The target was a bacterial DUF1840 domain-containing protein.

Target sequence: MLVTFKTDSYADITMFGEDALTMLKMMGHSETVPGAILAADVPQALHWLTTALNIQKEISPPVENKDEDTNEPVVSMINRGLPLIELLTAAAKAGCNVMWE

Starting minibinder sequence: SPKPPPPPRNPGNPEKYMFDALEWVRDDGADAEEAEDAVRDVREMGSPRLARRFRAAARDILARLA

Predicted complex (target, then binder):
Amino acid sequence: MLVTFKTDSYADITMFGEDALTMLKMMGHSETVPGAILAADVPQALHWLTTALNIQKEISPPVENKDEDTNEPVVSMINRGLPLIELLTAAAKAGCNVMWE
Amino acid sequence: SPKPPPPPRNPGNPEKYMFDALEWVRDDGADAEEAEDAVRDVREMGSPRLARRFRAAARDILARLA
Repeated sequence: MLVTFKTDSYADITMFGEDALTMLKMMGHSETVPGAILAADVPQALHWLTTALNIQKEISPPVENKDEDTNEPVVSMINRGLPLIELLTAAAKAGCNVMWE
Repeated sequence: SPKPPPPPRNPGNPEKYMFDALEWVRDDGADAEEAEDAVRDVREMGSPRLARRFRAAARDILARLA
């Protein structure tokens, strides 16, 4: 199942439904599809999401450390979450609501 | 008592109404009875699916306020 996040201030972001539900839980929202989040709540949702994904500006060093040389588990999660973080960041700055389906 | 007014209905754009109602719940102190009225309005203007979307978001807001 694919879930698409939409806001007026950023391009649509589509991800697998399993990932989308995980992101919604991290955002502090009910795992409901379709769903919505109010513009005023976007900054809090963004904060919760980034905290839960442990996206620290020190890039996760799986590539730097080359422990596994396969960074699929960590990089895939970060890669899937980064576009949503950008969408939420843009929505927070523009004062736009976010919805998904 | 001095309750905040509900947002104006918008049958041409039920999704916008839903977001306006969410703002009303979050920022204007709508009580649980008024939020339930808004759920019914969203369902009638849009769909049961849109109402479910509104209810989930409104419930999360009210739980955080409580």

Every structure and binding effect described here is a computational prediction, not a measurement.

## Variant 1: Position 60

The first edit was Asp60 to Trp, and the predicted call was reduced binding. In the binder's third helix, Asp60 had hydrogen-bonded to both the side chain and backbone of target Ser30. Tryptophan cannot accept hydrogen bonds as a carboxylate does, which may explain the loss, though the variant could not be placed reliably on the target. The starting design remained the parent sequence, the best so far and the base for the next edit.

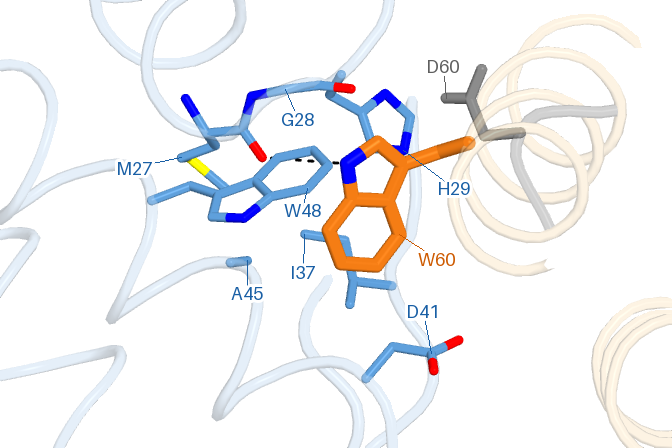
Asp60 to Trp, with the old side chain in gray, the new one in orange, and target residues including Gly28, His29 and Ile37 in blue. In every panel, a dashed line is a polar contact in that particular model; the text goes by what most predictions agree on, which may be fewer bonds.

## Variant 2: Positions 19, 60 and 61

With Phe19 to Met, Asp60 to Ser and Ile61 to Lys, the modelled interaction lost much of its strength against the parent sequence. Phe19, in the binder's first helix, had rested against target Ala36, Asn97 and Met99, while Ile61 had grazed target Leu38. An aromatic ring, a carboxylate and a hydrophobic side chain went at once, and with no dependable structure, the blame could not be divided.

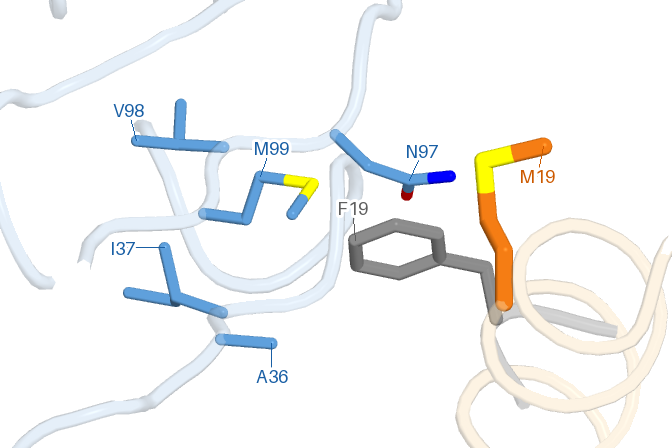
Phe19 to Met, overlaid on the parent's pose beside target Ala36, Asn97 and Met99.

## Variant 3: Position 19

Phe19 to Ser was predicted to be highly unfavorable for binding. The new contacts were uncertain, but small, polar serine could hardly cover target Ala36 and Met99 as the ring had. That suggested this patch on the target's strands needed a substantial hydrophobic partner.

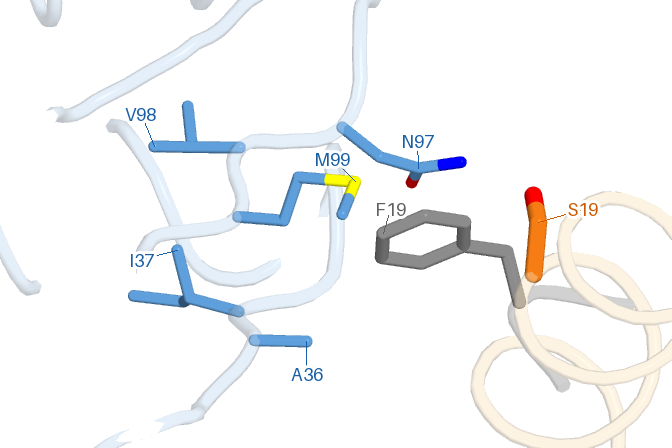
Phe19 to Ser, overlaid on the parent's pose near target Ala36, Asn97 and Met99.

## Variant 4: Positions 23 and 61

Glu23 to Asp and Ile61 to Thr were expected to weaken binding sharply. The original residues had approached target Leu38 from the binder's first and third helices, Ile61 only lightly. Both replacements offered less hydrocarbon to that leucine, a plausible cost, although no trustworthy bound arrangement emerged to confirm it.

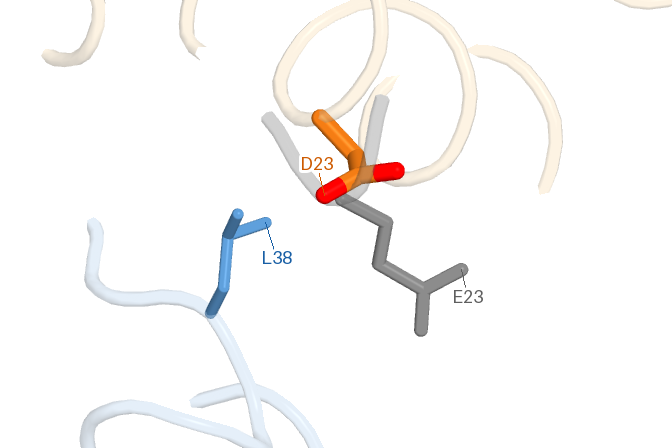
Glu23 to Asp beside target Leu38.

## Variant 5: Positions 26, 49 and 52

Due to Arg26 to His, Arg49 to Gln and Arg52 to Lys, the computed interaction was badly undermined. Arg26, in the first helix, had lain against target Leu38 and formed a salt bridge with target Asp41. The other two arginines, in the third helix, had touched target Pro34. Shorter, mostly neutral histidine probably could not keep the bridge, but the variant's placement was unresolved and no edit was isolated.

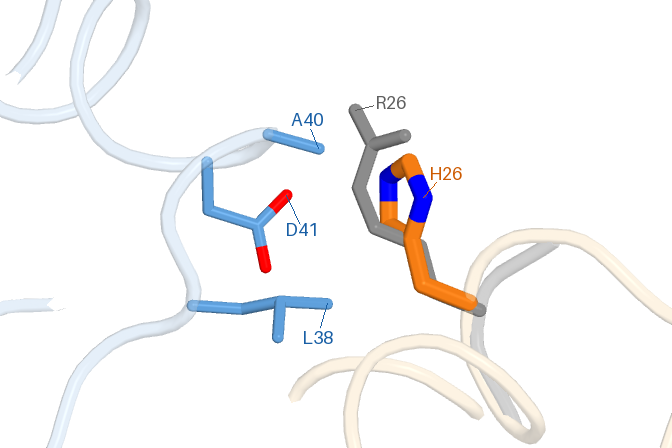
Arg26 to His, overlaid on the parent's pose with target Leu38, Ala40 and Asp41.

## Variant 6: Positions 23, 57 and 60

Next came Glu23 to Leu, Ala57 to Gln and Asp60 to Ser, and the predicted call was greatly reduced binding. Ala57, in the third helix, had sat against target Ala36, where glutamine may have been too bulky. The edits also altered the partners of target Leu38 and Ser30, and the model was too uncertain to separate these effects.

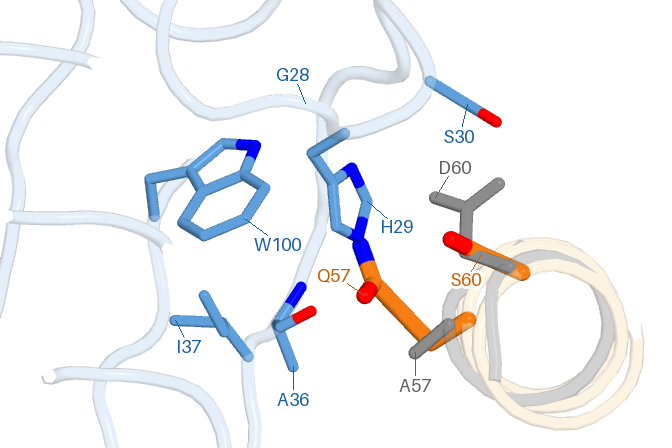
Ala57 to Gln and Asp60 to Ser, overlaid on the parent's pose near target His29, Ser30 and Ala36.

## Variant 7: Positions 1, 15 and 23

The variant carrying Ser1 to Gly, Glu15 to Met and Glu23 to Arg made a far weaker predicted interaction than the parent sequence. Ser1, in the binder's opening loop, had made no lasting contact, while Glu15 and Glu23 in the first helix had met target Met99 and Leu38, respectively. Without a reliable new structure, the contacts did not explain the loss.

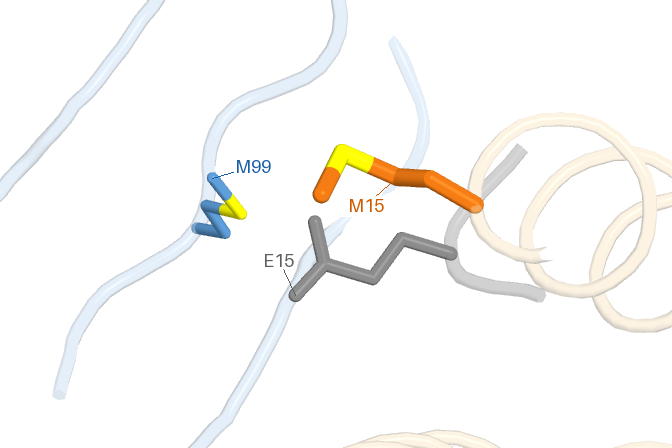
Glu15 to Met next to target Met99.

## Variant 8: Position 49

Arg49 to Lys was computed to be favorable for binding. Arginine had touched only target Pro34. Lysine kept that contact and added a salt bridge to target Glu101. Since the charge was unchanged, the gain probably came from geometry, with lysine presenting its charge better in this setting. This variant became the parent sequence.

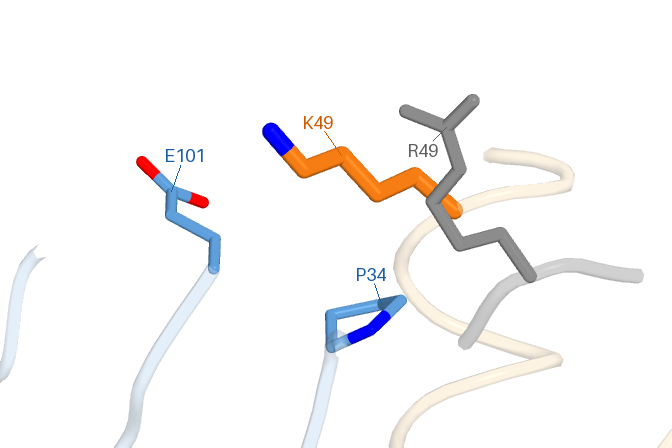
Arg49 to Lys with target Pro34 and Glu101.

## Variant 9: Positions 26, 52 and 60

Arg26 to Met, Arg52 to Lys and Asp60 to Glu were expected to weaken binding severely. Methionine had no charge to offer target Asp41, and the longer glutamate may have disturbed the hydrogen bonds Asp60 had made with target His29 and Ser30. Binder Arg52 had only skimmed target Pro34. These readings stayed tentative because the variant found no convincing position on the target.

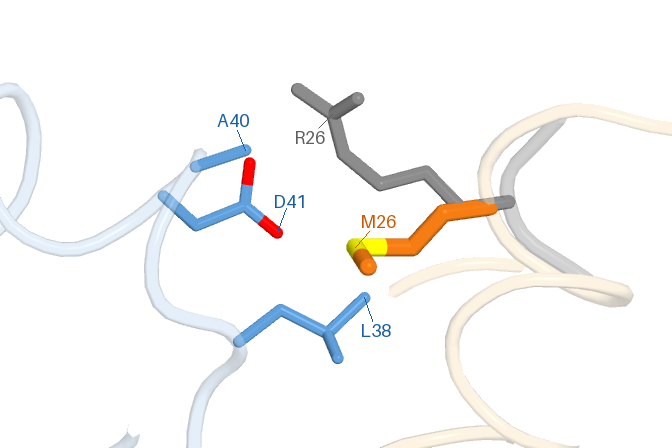
Arg26 to Met, overlaid on the parent's pose beside target Leu38, Ala40 and Asp41.

## Variant 10: Position 53

Due to Arg53 to Ile, the predicted interaction was reinforced. This third-helix arginine had been well connected on the target, touching Pro34, Gly35, Ala36 and Met99, hydrogen-bonding to the backbones of Gly35 and Trp100, and forming a salt bridge with Glu101. Isoleucine gave up the polar bonds and nestled against target Pro34, Met99 and Glu101. Burying a charge means stripping away its water, so a compact hydrophobe may have suited this largely nonpolar spot better.

Other contacts shifted too. Binder Phe19 reached target Val98 and binder Ala56 reached target Pro34, while binder Glu15 came close to the like-charged target Asp8. Binder Leu22, Arg26 and Lys49 lost their packing against target Leu38, Asp41 and Pro34, respectively. The edit was carried forward.

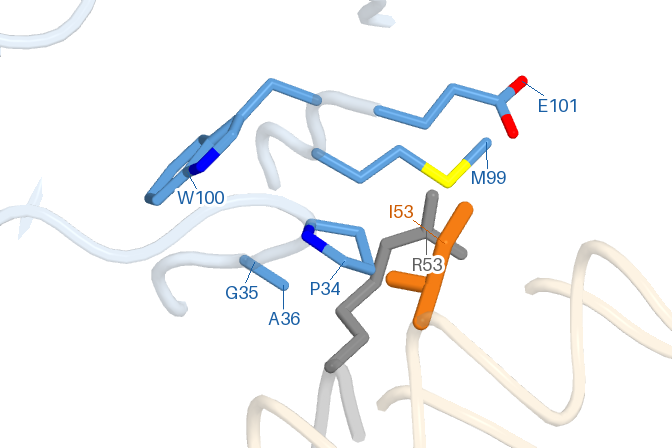
Arg53 to Ile among target Pro34, Gly35, Ala36, Met99, Trp100 and Glu101.

## Variant 11: Position 19

Phe19 to Met was then tried alone, and the predicted call was much weaker binding. Methionine still met target Ala36, Asn97 and Met99 but lost Val98. Hydrophobicity alone was apparently not enough, and a flat, rigid ring seemed to cover these strands better than a flexible chain.

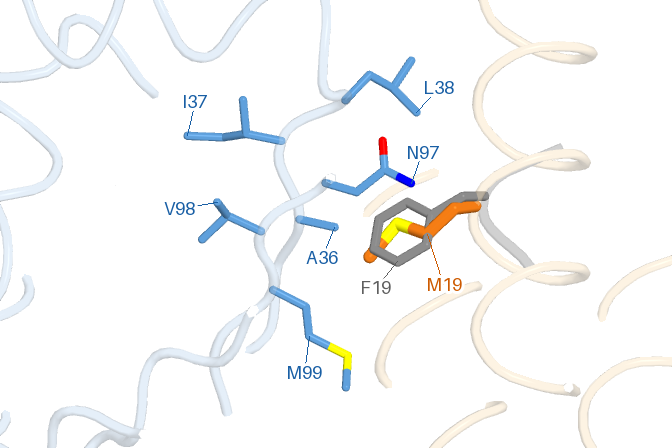
Phe19 to Met against target Ala36, Asn97, Val98 and Met99.

## Variant 12: Positions 15 and 49

With Glu15 to Arg and Lys49 to Glu, the modelled interaction gained strength over the parent sequence. Arg15 kept the contact with target Met99 and replaced the like-charge pairing at target Asp8 with a salt bridge. Lys49 by then only brushed target Glu101, as did its replacement, so reversing that charge may have cost little. The new bridge was the likelier cause, though neither edit was tested alone. Both were kept.

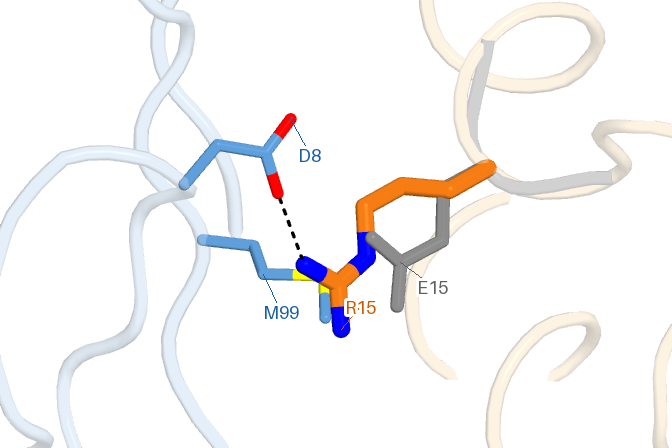
Glu15 to Arg with target Asp8 and Met99.

## Variant 13: Positions 4, 23 and 64

Together, Pro4 to Lys, Glu23 to Ala and Arg64 to Asn were predicted to be favorable for binding. Position 4, in the binder's loop, made no stable contact before or after. Ala23 kept the contact with target Leu38 using only a methyl group. Late in the third helix, Arg64 had grazed target Gly28, His29 and Ser30, and asparagine grazed only Ser30. These small changes did not explain the gain. All three edits joined the parent sequence.

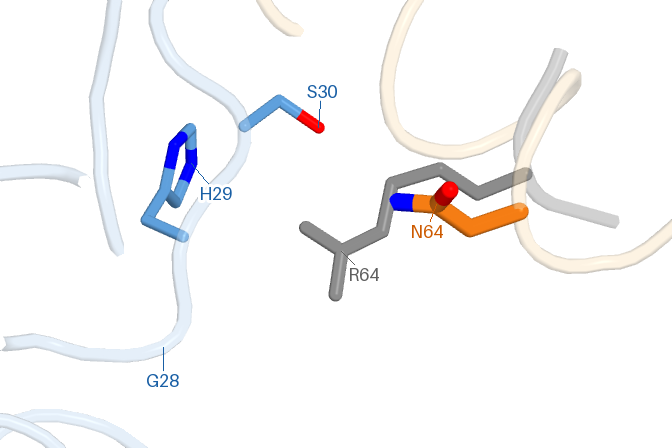
Arg64 to Asn near target Gly28, His29 and Ser30.

## Variant 14: Positions 19, 23 and 26

Phe19 to Trp, Ala23 to Glu and Arg26 to Leu were expected to weaken binding greatly. Tryptophan touched the same target residues as phenylalanine, and Glu23 and Leu26 both still met target Leu38. However, the salt bridge to target Asp41 vanished, and binder Arg15 and Leu50 lost contact with target Met99. The missing bridge could have contributed, as could a larger ring displacing its neighbors.

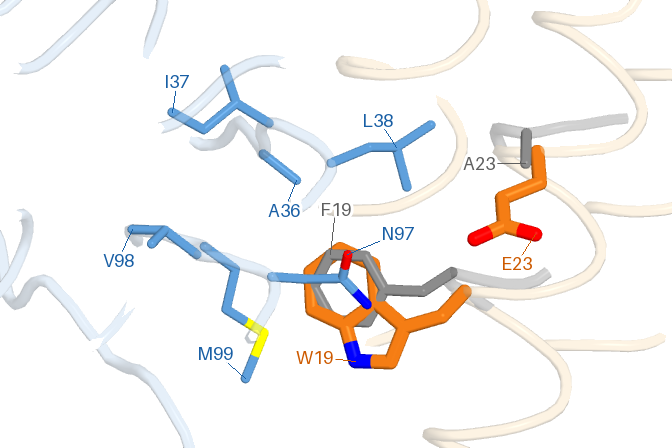
Phe19 to Trp and Ala23 to Glu, with target residues including Ala36, Leu38 and Met99.

## Variant 15: Positions 26, 52 and 64

Due to Arg26 to Val, Arg52 to Thr and Asn64 to His, the computed interaction was undermined. Val26 stayed against target Leu38 but could not pair with target Asp41, and binder Ala23 lost its own contact with that leucine. Thr52 sat more firmly on target Pro34, while His64 remained at the fringe of target Ser30. The lost salt bridge was again a reasonable suspect.

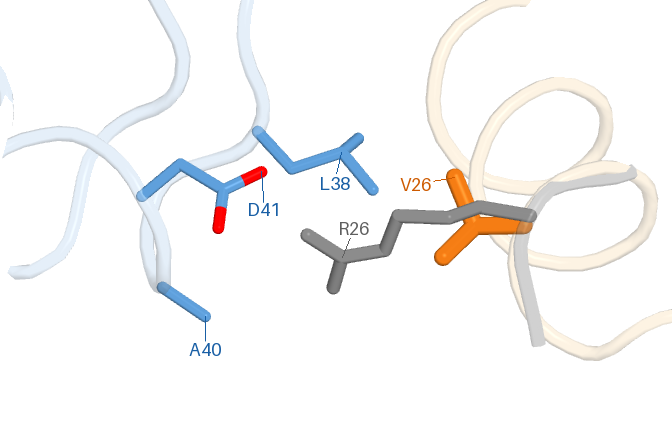
Arg26 to Val beside target Leu38, Ala40 and Asp41.

## Variant 16: Position 23

For Ala23 to Trp, the predicted call was reduced binding. Tryptophan kept the contact with target Leu38 and reached target Ala40, and binder Asp60 gained a hydrogen bond to target His29. The contacts did not account for the decline, a reminder that touching more of a target need not help. The edit was dropped.

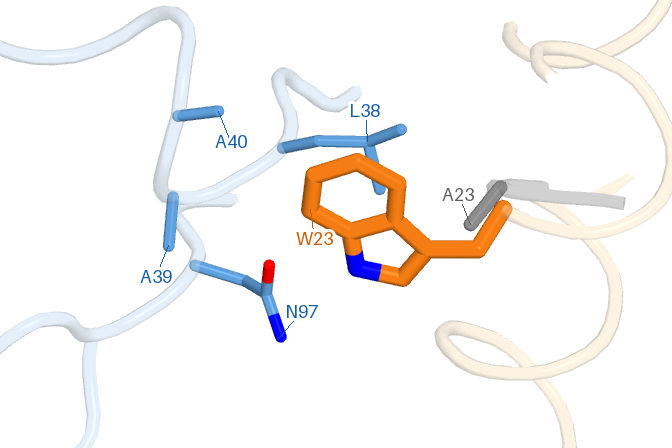
Ala23 to Trp near target Leu38, Ala39, Ala40 and Asn97.

## The best design

Variant 13 was the best overall, with far better predicted binding than the start and a confidently modelled interface. Its net edits were Pro4 to Lys, Glu15 to Arg, Glu23 to Ala, Arg49 to Glu, Arg53 to Ile and Arg64 to Asn.

Final sequence: SPKKPPPPRNPGNPRKYMFDALAWVRDDGADAEEAEDAVRDVREMGSPELARIFRAAARDILANLA

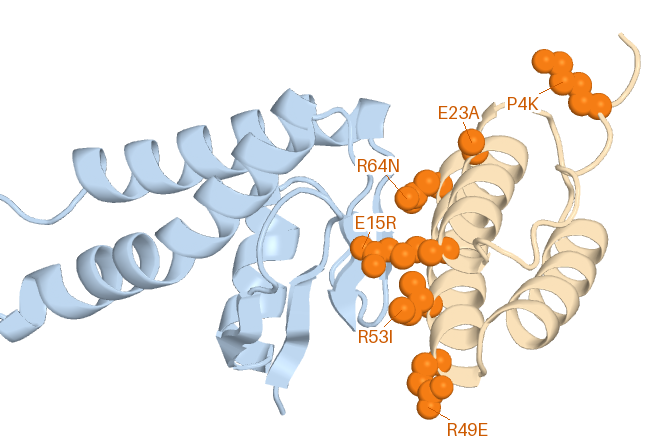
The final complex, with the target in pale blue, the binder in pale orange and side chains that differ from the start as orange spheres.

## What this target wants from a binder

The predictions favored a hydrophobic center. Binder Phe19 covered target Ala36, Leu38 and Asn97 through Met99, and replacing it with serine or methionine alone was very costly. Beside it, isoleucine did better than arginine at binder position 53, facing target Pro34 and Met99. Binder Leu50 added contact with target Met99, and the small Ala56 and Ala57 lay against target Pro34 through Ala36.

Around that center, the predictions favored matched polar partners: binder Arg15 for target Asp8, Arg26 for target Asp41, and Asp60 for target Ser30. Every variant that replaced Arg26 or Asp60 fared worse, though most of the evidence for these three positions came from combined edits.

The predictions argued against giving up phenylalanine at binder position 19, removing the positive charge at 26, or putting tryptophan at 60 or at 23, where alanine was enough to meet target Leu38.